Researcher: The target is gp17, a tail completion protein from Lactobacillales, possibly just one domain of it. Its sequence is: MISPQQDIYNAVYDVCGKLGDVYEKAPPKGTPYPFIWLGQTELLPDRNKSVIFANVIQTIRFYAKDTQRGTISQLMFDVENALRELKETDQSYIDLVRSNTTVLGEVDGNDNLYHGILEVEFKVY

The starting design is an 83-residue minibinder: NHYVDDLNLEELPENTQELVDAAIALLDKGDGEGAMQVIERLYYALVDEGFVEAPESEEEEQRRIKALFRRVFRLRRARRAAQ

Backbone model:
Amino acid sequence: MISPQQDIYNAVYDVCGKLGDVYEKAPPKGTPYPFIWLGQTELLPDRNKSVIFANVIQTIRFYAKDTQRGTISQLMFDVENALRELKETDQSYIDLVRSNTTVLGEVDGNDNLYHGILEVEFKVY
Amino acid sequence: NHYVDDLNLEELPENTQELVDAAIALLDKGDGEGAMQVIERLYYALVDEGFVEAPESEEEEQRRIKALFRRVFRLRRARRAAQ
């Protein structure tokens, strides 16, 4: 049995890997856009009077060229929808209870990029 | 030994079997909160029938209810794998 944080991370990694190119660490130079880079995983302090389930937040980062605004938007939407439909991991029943999506323009040297951030919160039973 | 992990959920009395089946049906519908409510009722029924010891604290009670949820979830998985 693994921690709720690791359980969620593994499940999110698998979903992202089915939809795009996912990385745990900074991808190698020359990695084609778009790609997904998993962010931090947080176990929230108990927000209710019950300890029956855990609340876990996973941050998911998306990177794309400045010409790929529609592509990155669609990829983020597809990942969010897949995660909303994900009702179980290898060890637990889960439910997506909150999500937040942001897309930012970013400059990296001479390159213009889009940086998408999807934050998802799961209840883990 | 009256631990939730030692129960055979398929050999329980008919009324508790109905609660197990109801919880699984709610999980099939994606209603985890509804399933948890049914499993809480199942837990108290098991305590009343003597299959599980009464908890000594609220924290122990919640851990046992969570363990029961996971047992029902795994039974559901086993049934679906057998189809």

Where do they meet?

Modeller: Mostly on the target's loops, Lys49 to Ile52 and Lys87 to Tyr93, together with its last residue, Tyr125, and the strand residues Asp95 and Lys123. Every structure and effect on binding described here is a computed prediction, with no laboratory measurement behind it. Each step mutates the template, meaning the best binder so far.

Researcher: What does p.Leu27Glu do in the binder's first helix?

Modeller: It is predicted to be very damaging. Leu27 rests against the target's Tyr93, and with glutamate the model cannot place the binder reliably. A charge is probably a poor substitute for hydrocarbon beside that ring.

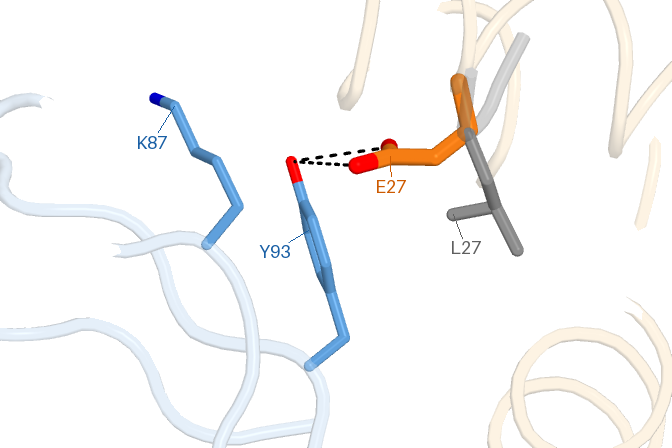
The site of p.Leu27Glu near Lys87 and Tyr93, with the old side chain gray, the new one orange and target residues blue. The close-ups each come from a single predicted structure, whose polar contacts are dashed; the description keeps to bonds found in a majority of the models.

Researcher: And p.Phe69Tyr, in the third helix?

Modeller: That ranks far worse. Phe69 lies against the target's Tyr93 and Tyr125, whereas the tyrosine variant has no dependable docked arrangement. The added hydroxyl may lack room or a hydrogen-bond partner there.

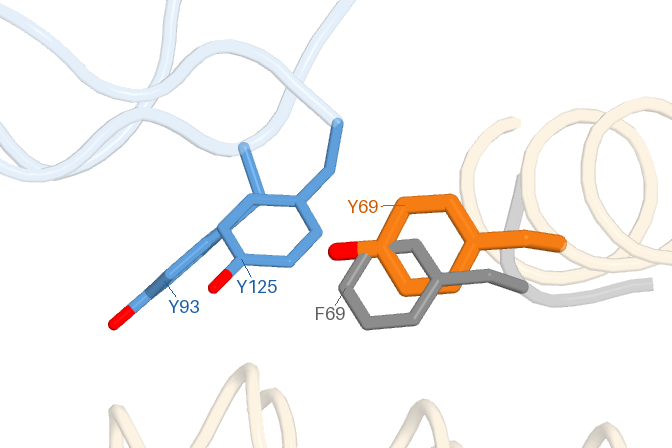
Close-up of p.Phe69Tyr with the target's Tyr93 and Tyr125.

Researcher: What about p.Arg74Gln, further along that helix?

Modeller: The ranking hardly moves, so the template stays. Arg74 has no lasting contact with the target, and glutamine only grazes its Gln91. This charge seems dispensable.

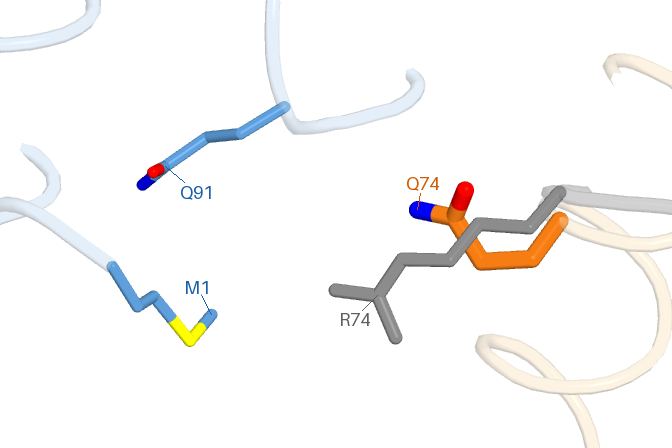
The p.Arg74Gln mutation, shown with the target's Met1 and Gln91.

Researcher: How does p.Gly32Met/p.Phe73Arg fare?

Modeller: The pair is expected to hurt badly. Gly32, in the second helix, just brushes the target's Tyr93 and Tyr125, while Phe73, in the third, sits against its Glu88, Ser92 and Tyr93. After mutation, the binder's placement is uncertain. Methionine could crowd the tyrosines, or arginine could replace the ring poorly, but this step cannot separate the two.

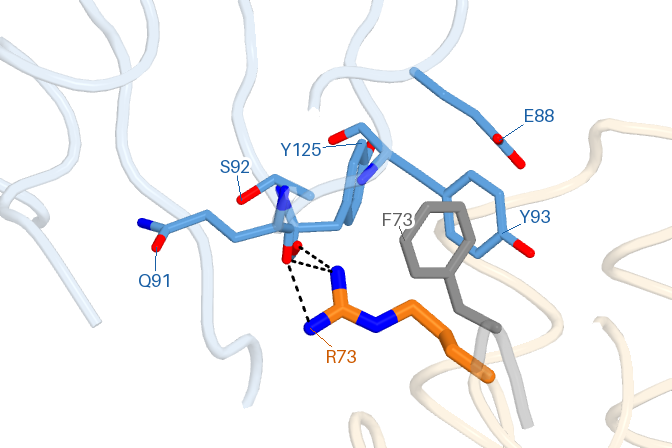
Close-up of p.Phe73Arg among the target's Glu88, Gln91, Ser92, Tyr93 and Tyr125.

Researcher: What happens with p.Arg77Tyr, late in the third helix?

Modeller: It is predicted to destabilize the complex. Arg77 forms a salt bridge with the target's Glu88, hydrogen-bonds to the backbone of Thr89 and Asp90, and leans on Asp90. Tyrosine offers just a hydrogen bond to Asp90, although the binder's Phe73 gains contact with the target's Gln91. A neutral ring probably suits this acidic loop less well.

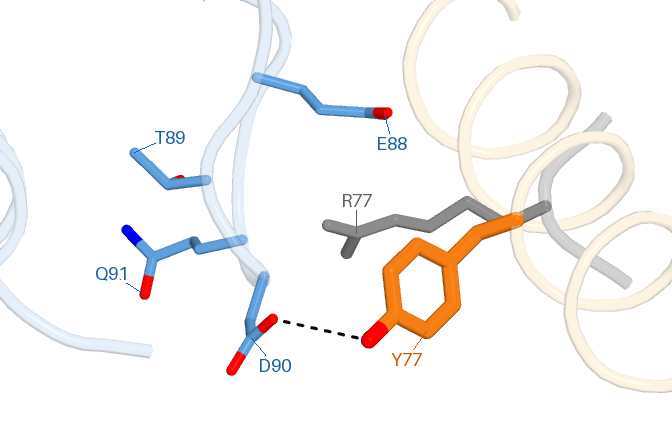
The p.Arg77Tyr mutation beside target residues Glu88 to Gln91.

Researcher: And p.Arg77Lys?

Modeller: Lysine is predicted to be tolerated, with no gain, so arginine stays. It hydrogen-bonds to the target's Asp90 backbone but lacks the Glu88 salt bridge. Elsewhere, the binder's Met36 meets the target's Phe53, and its Gln62 bonds to the target's Ser50 backbone. A flexible, positive side chain may matter more than that particular bridge.

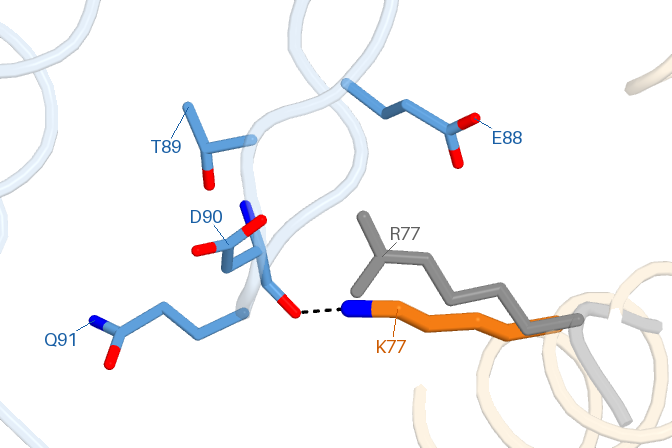
The p.Arg77Lys mutation beside target residues Glu88 to Gln91.

Researcher: What does p.Glu33Asp/p.Arg70Gln do, in the second and third helices?

Modeller: It ranks better and becomes the template. Asp33 keeps glutamate's salt bridge to the target's Lys123 and adds hydrogen bonds with Tyr125, including a backbone bond. Gln70 bonds to the Tyr125 backbone just as arginine does. The binder's Leu27 also gains a backbone hydrogen bond with the target's Tyr93. The shorter acid may allow a closer fit, though neither mutation can be credited alone.

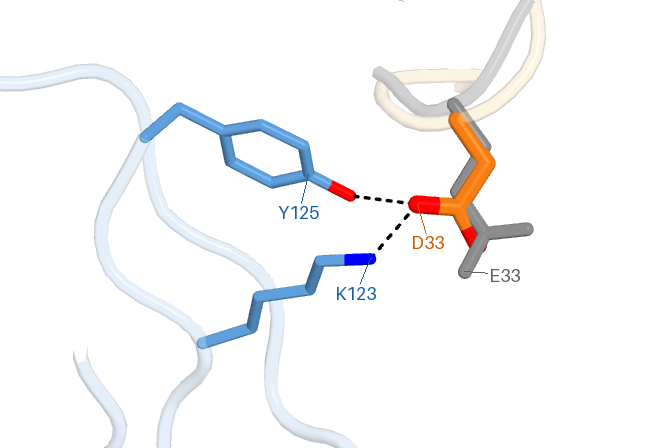
Close-up of p.Glu33Asp with the target's Lys123 and Tyr125.

Researcher: How about p.Glu40Ile, in the second helix?

Modeller: The model sees essentially no difference, and it is not adopted. Neither side chain engages the target consistently, which probably explains why trading a charge for a hydrophobic group matters so little.

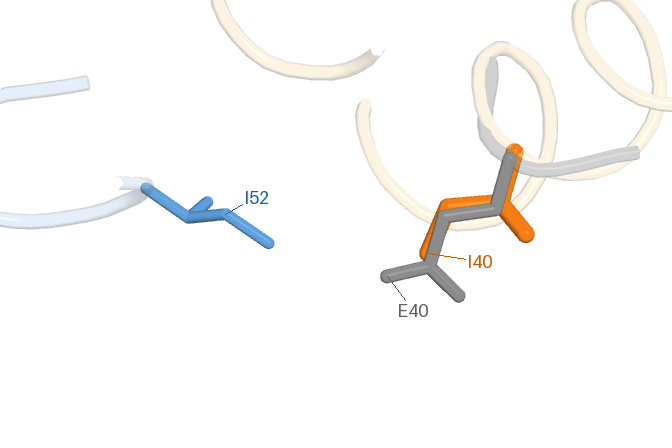
The p.Glu40Ile mutation, shown with the target's Ile52.

Researcher: And p.Lys66Leu, in the third helix?

Modeller: This variant is less likely to bind, by the model. Lys66 lies along the target's Ile52, whereas leucine contacts Tyr125 instead, as does the binder's Met36. The hydrogen bonds from the binder's Leu27 to Tyr93 and its Gln70 to Tyr125 disappear. A shorter, branched, uncharged side chain may shift how the binder sits.

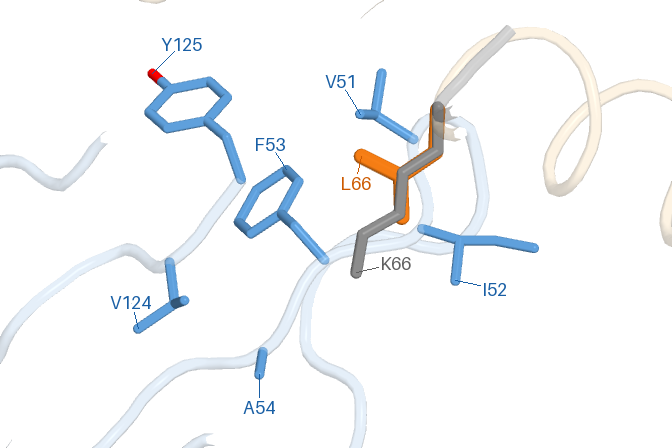
Close-up of p.Lys66Leu with target residues Val51 to Ala54, Val124 and Tyr125.

Researcher: What comes of p.Asp33Phe/p.Arg77Tyr?

Modeller: A much worse ranking. Phe33 gives up aspartate's links to the target's Lys123 and Tyr125, and Tyr77 merely skims Asp90 where arginine grips the acidic loop. The backbone bond with the target's Tyr93 passes from the binder's Leu27 to Gly30 and Gly32, and Met36 meets the target's Tyr125. Tyr77 alone is unfavorable on the earlier template, and losing the acid plausibly adds to the harm.

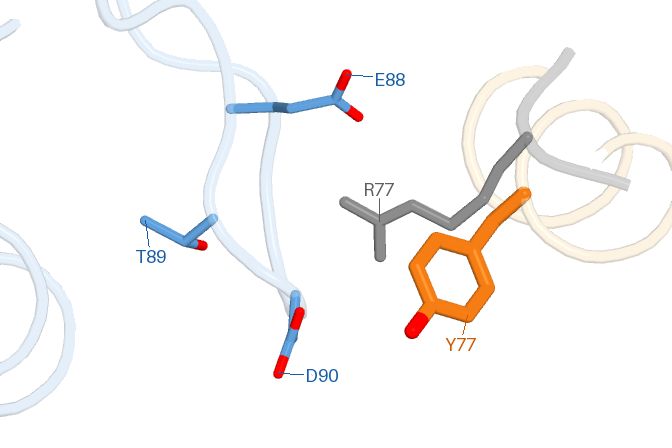
Close-up of p.Arg77Tyr with the target's Glu88, Thr89 and Asp90.

Researcher: And p.Asp33Ile/p.Phe73Ile?

Modeller: Together they are predicted to destabilize the complex severely, leaving no trustworthy binding arrangement. Isoleucine cannot reproduce Asp33's salt bridge to the target's Lys123, and it lacks the flat face Phe73 presents to Glu88, Ser92 and Tyr93. Either loss could be responsible.

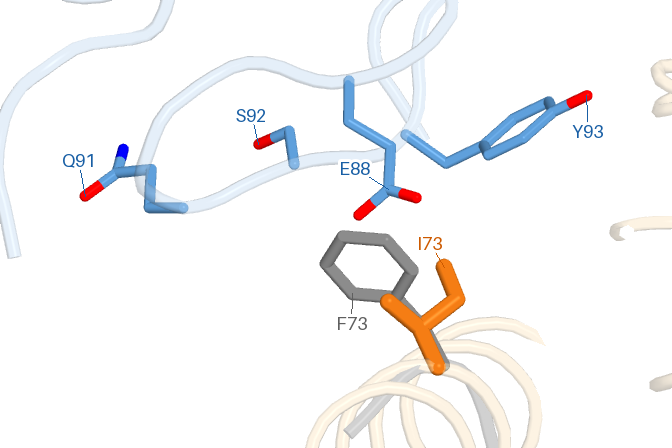
The p.Phe73Ile mutation among the target's Glu88, Gln91, Ser92 and Tyr93.

Researcher: What about p.Glu40Pro/p.Phe73Trp?

Modeller: It ranks level with the template, which is kept. Position 40 stays clear of the target, and proline's tendency to disrupt helices brings no evident net penalty. Trp73 retains phenylalanine's partners, adds the target's Gln91 and hydrogen-bonds to Glu88. The binder's Gly30 takes over Leu27's backbone bond with Tyr93, and Met36 contacts the target's Tyr125. There seems to be room for a larger aromatic at 73.

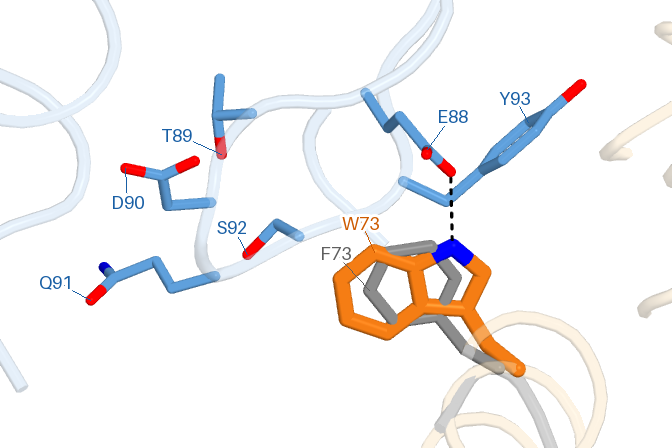
Close-up of p.Phe73Trp with target residues Glu88 to Tyr93.

Researcher: How does p.Met36Tyr/p.Phe69Leu turn out?

Modeller: It is expected to hurt a great deal. In the second helix, Tyr36 settles against the target's Ile52 and Phe53, where methionine only brushes Ile52 and Tyr125. Leu69 keeps the Tyr125 contact but loses Tyr93. The binder's Ile65 reaches Ile52, its Phe73 leaves Glu88 and Ser92 for Tyr125, and its Leu27 loses the backbone bond with Tyr93. The interface appears to slip, though the pair alone cannot show which mutation causes that.

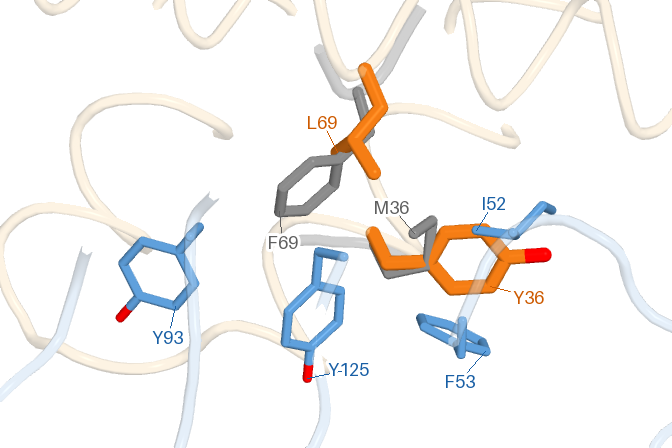
The p.Met36Tyr/p.Phe69Leu mutations with the target's Ile52, Phe53, Tyr93 and Tyr125.

Researcher: And p.Lys66Arg?

Modeller: Its predicted effect is neutral, so lysine remains. Arginine keeps the contact with the target's Ile52, adds Phe53 and hydrogen-bonds to the backbone of Ile52 and Val124, while the binder's Met36 meets the target's Val51. The contacts do not explain why this brings no gain. Given the leucine result, a long, positive side chain seems to suit this position.

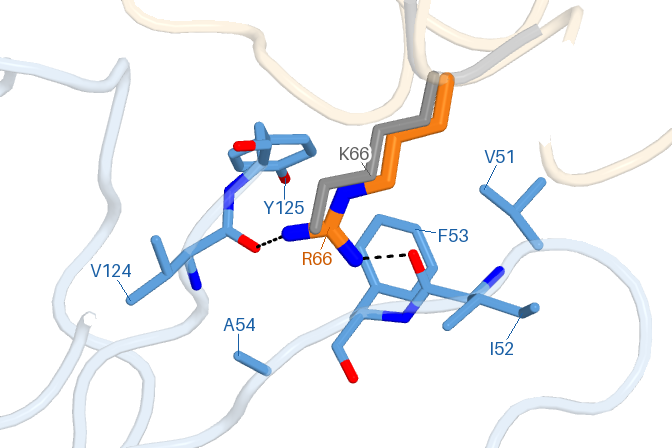
Close-up of p.Lys66Arg with target residues Val51 to Ala54, Val124 and Tyr125.

Researcher: What does p.Gln62Phe do, early in the third helix?

Modeller: It is predicted to be tolerated without benefit, and the template is unchanged. Both side chains lie against the target's Val51 and Ile52, but only glutamine hydrogen-bonds to the Val51 backbone. Covering these hydrophobic residues may be enough.

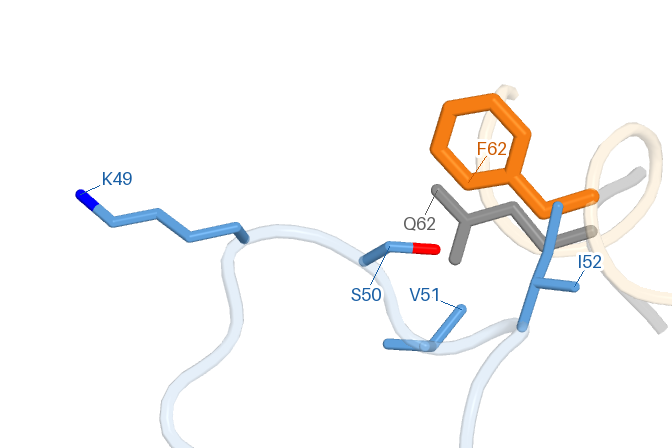
The p.Gln62Phe mutation beside target residues Lys49 to Ile52.

Researcher: And p.Phe69Leu by itself?

Modeller: The binder becomes far less likely to bind, by the model. Leucine again touches the target's Tyr125 without reaching Tyr93, and the binder's Asp33 loses its backbone bond with Tyr125. This mutation could therefore account for the drop when paired with Tyr36. With tyrosine also unfavorable here, the spot appears to need a ring that spans both target tyrosines and carries no hydroxyl.

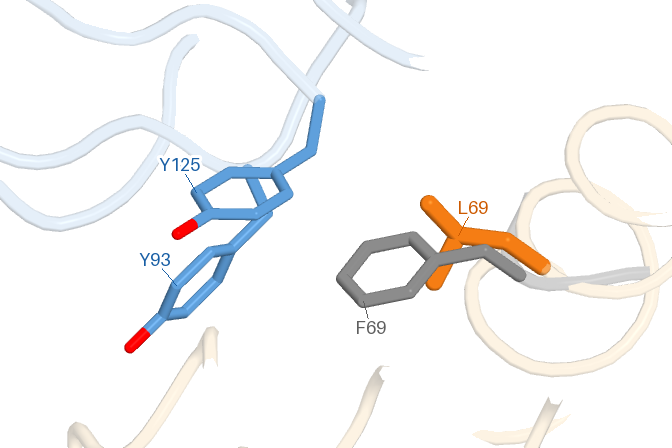
Close-up of p.Phe69Leu with the target's Tyr93 and Tyr125.

Researcher: What is the outcome of p.Leu27Phe/p.Arg77Leu?

Modeller: It ranks far below the template. Phe27 still contacts the target's Tyr93, but the backbone bond passes to the binder's Gly30 and Gly32. Leu77 only grazes the target's Glu88 and Asp90, losing arginine's salt bridge and hydrogen bonds. The binder's Arg74 meets the target's Met1, and its Asp33 loses the backbone bond with Tyr125. Removing the charge at 77 is a plausible cause, but Phe27 may share the blame.

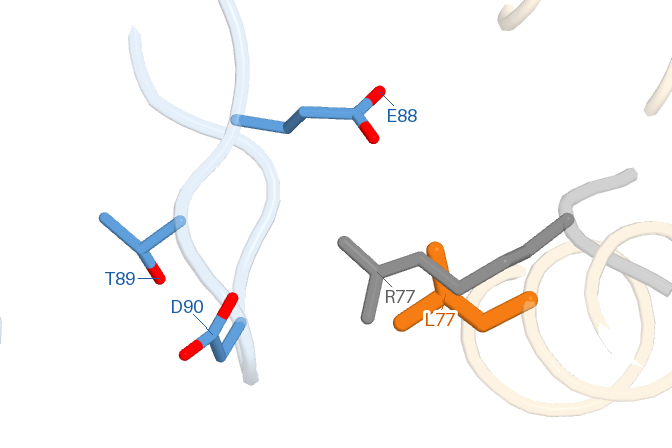
The p.Arg77Leu mutation beside the target's Glu88, Thr89 and Asp90.

Researcher: And p.Arg76Trp, in the third helix?

Modeller: This is predicted to be advantageous, and it enters the template. Arg76 forms a salt bridge with the target's Glu88, whereas tryptophan lies against both Glu88 and Tyr93. The binder's Arg77 loses its bond to the Thr89 backbone but still pairs with Glu88. With that acid already partnered, extra aromatic packing is probably worth more than another positive charge.

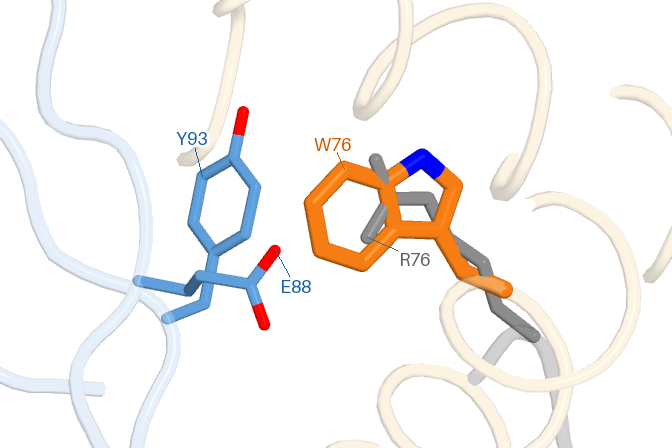
Close-up of p.Arg76Trp with the target's Glu88 and Tyr93.

Researcher: Which design is best overall?

Modeller: The one carrying p.Glu33Asp/p.Arg70Gln/p.Arg76Trp. It ranks far better than the start, and the model is confident in its interface. Its sequence is: NHYVDDLNLEELPENTQELVDAAIALLDKGDGDGAMQVIERLYYALVDEGFVEAPESEEEEQRRIKALFQRVFRLWRARRAAQ

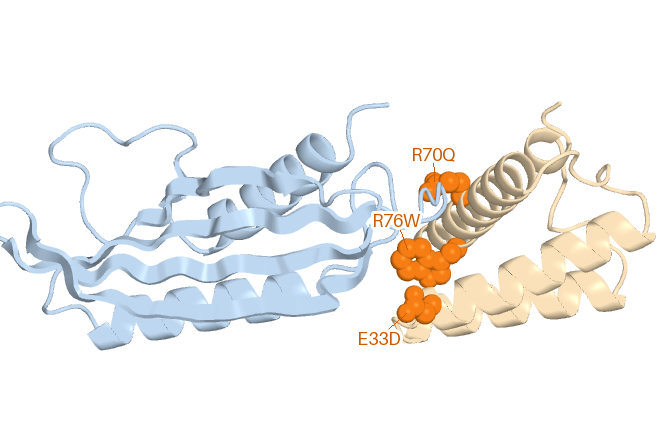
The whole final complex, with the target pale blue, the binder pale orange and side chains that differ from the start as orange spheres.

Researcher: So what does this target want from a binder?

Modeller: The predictions favor hydrophobic and aromatic side chains around the target's Tyr93: leucine at binder position 27, phenylalanine at 69, where it also meets Tyr125, phenylalanine or tryptophan at 73, and tryptophan at 76.

Around that patch, they favor an acid at 33 facing the target's Lys123, with Asp33 and Gln70 together bonding to Tyr125. Lysine or arginine suits both 66, beside the target's Ile52, and 77, beside its Glu88 and Asp90. The binder's Met36 and Gln62 help cover Ile52, while positions 40, 62 and 74 appear forgiving.

The model argues against glutamate at 27, tyrosine or leucine at 69, leucine at 66 and tyrosine at 77. Hydrophobic residues at 33, non-aromatic ones at 73 and leucine at 77 also look risky, though that evidence comes only from paired mutations.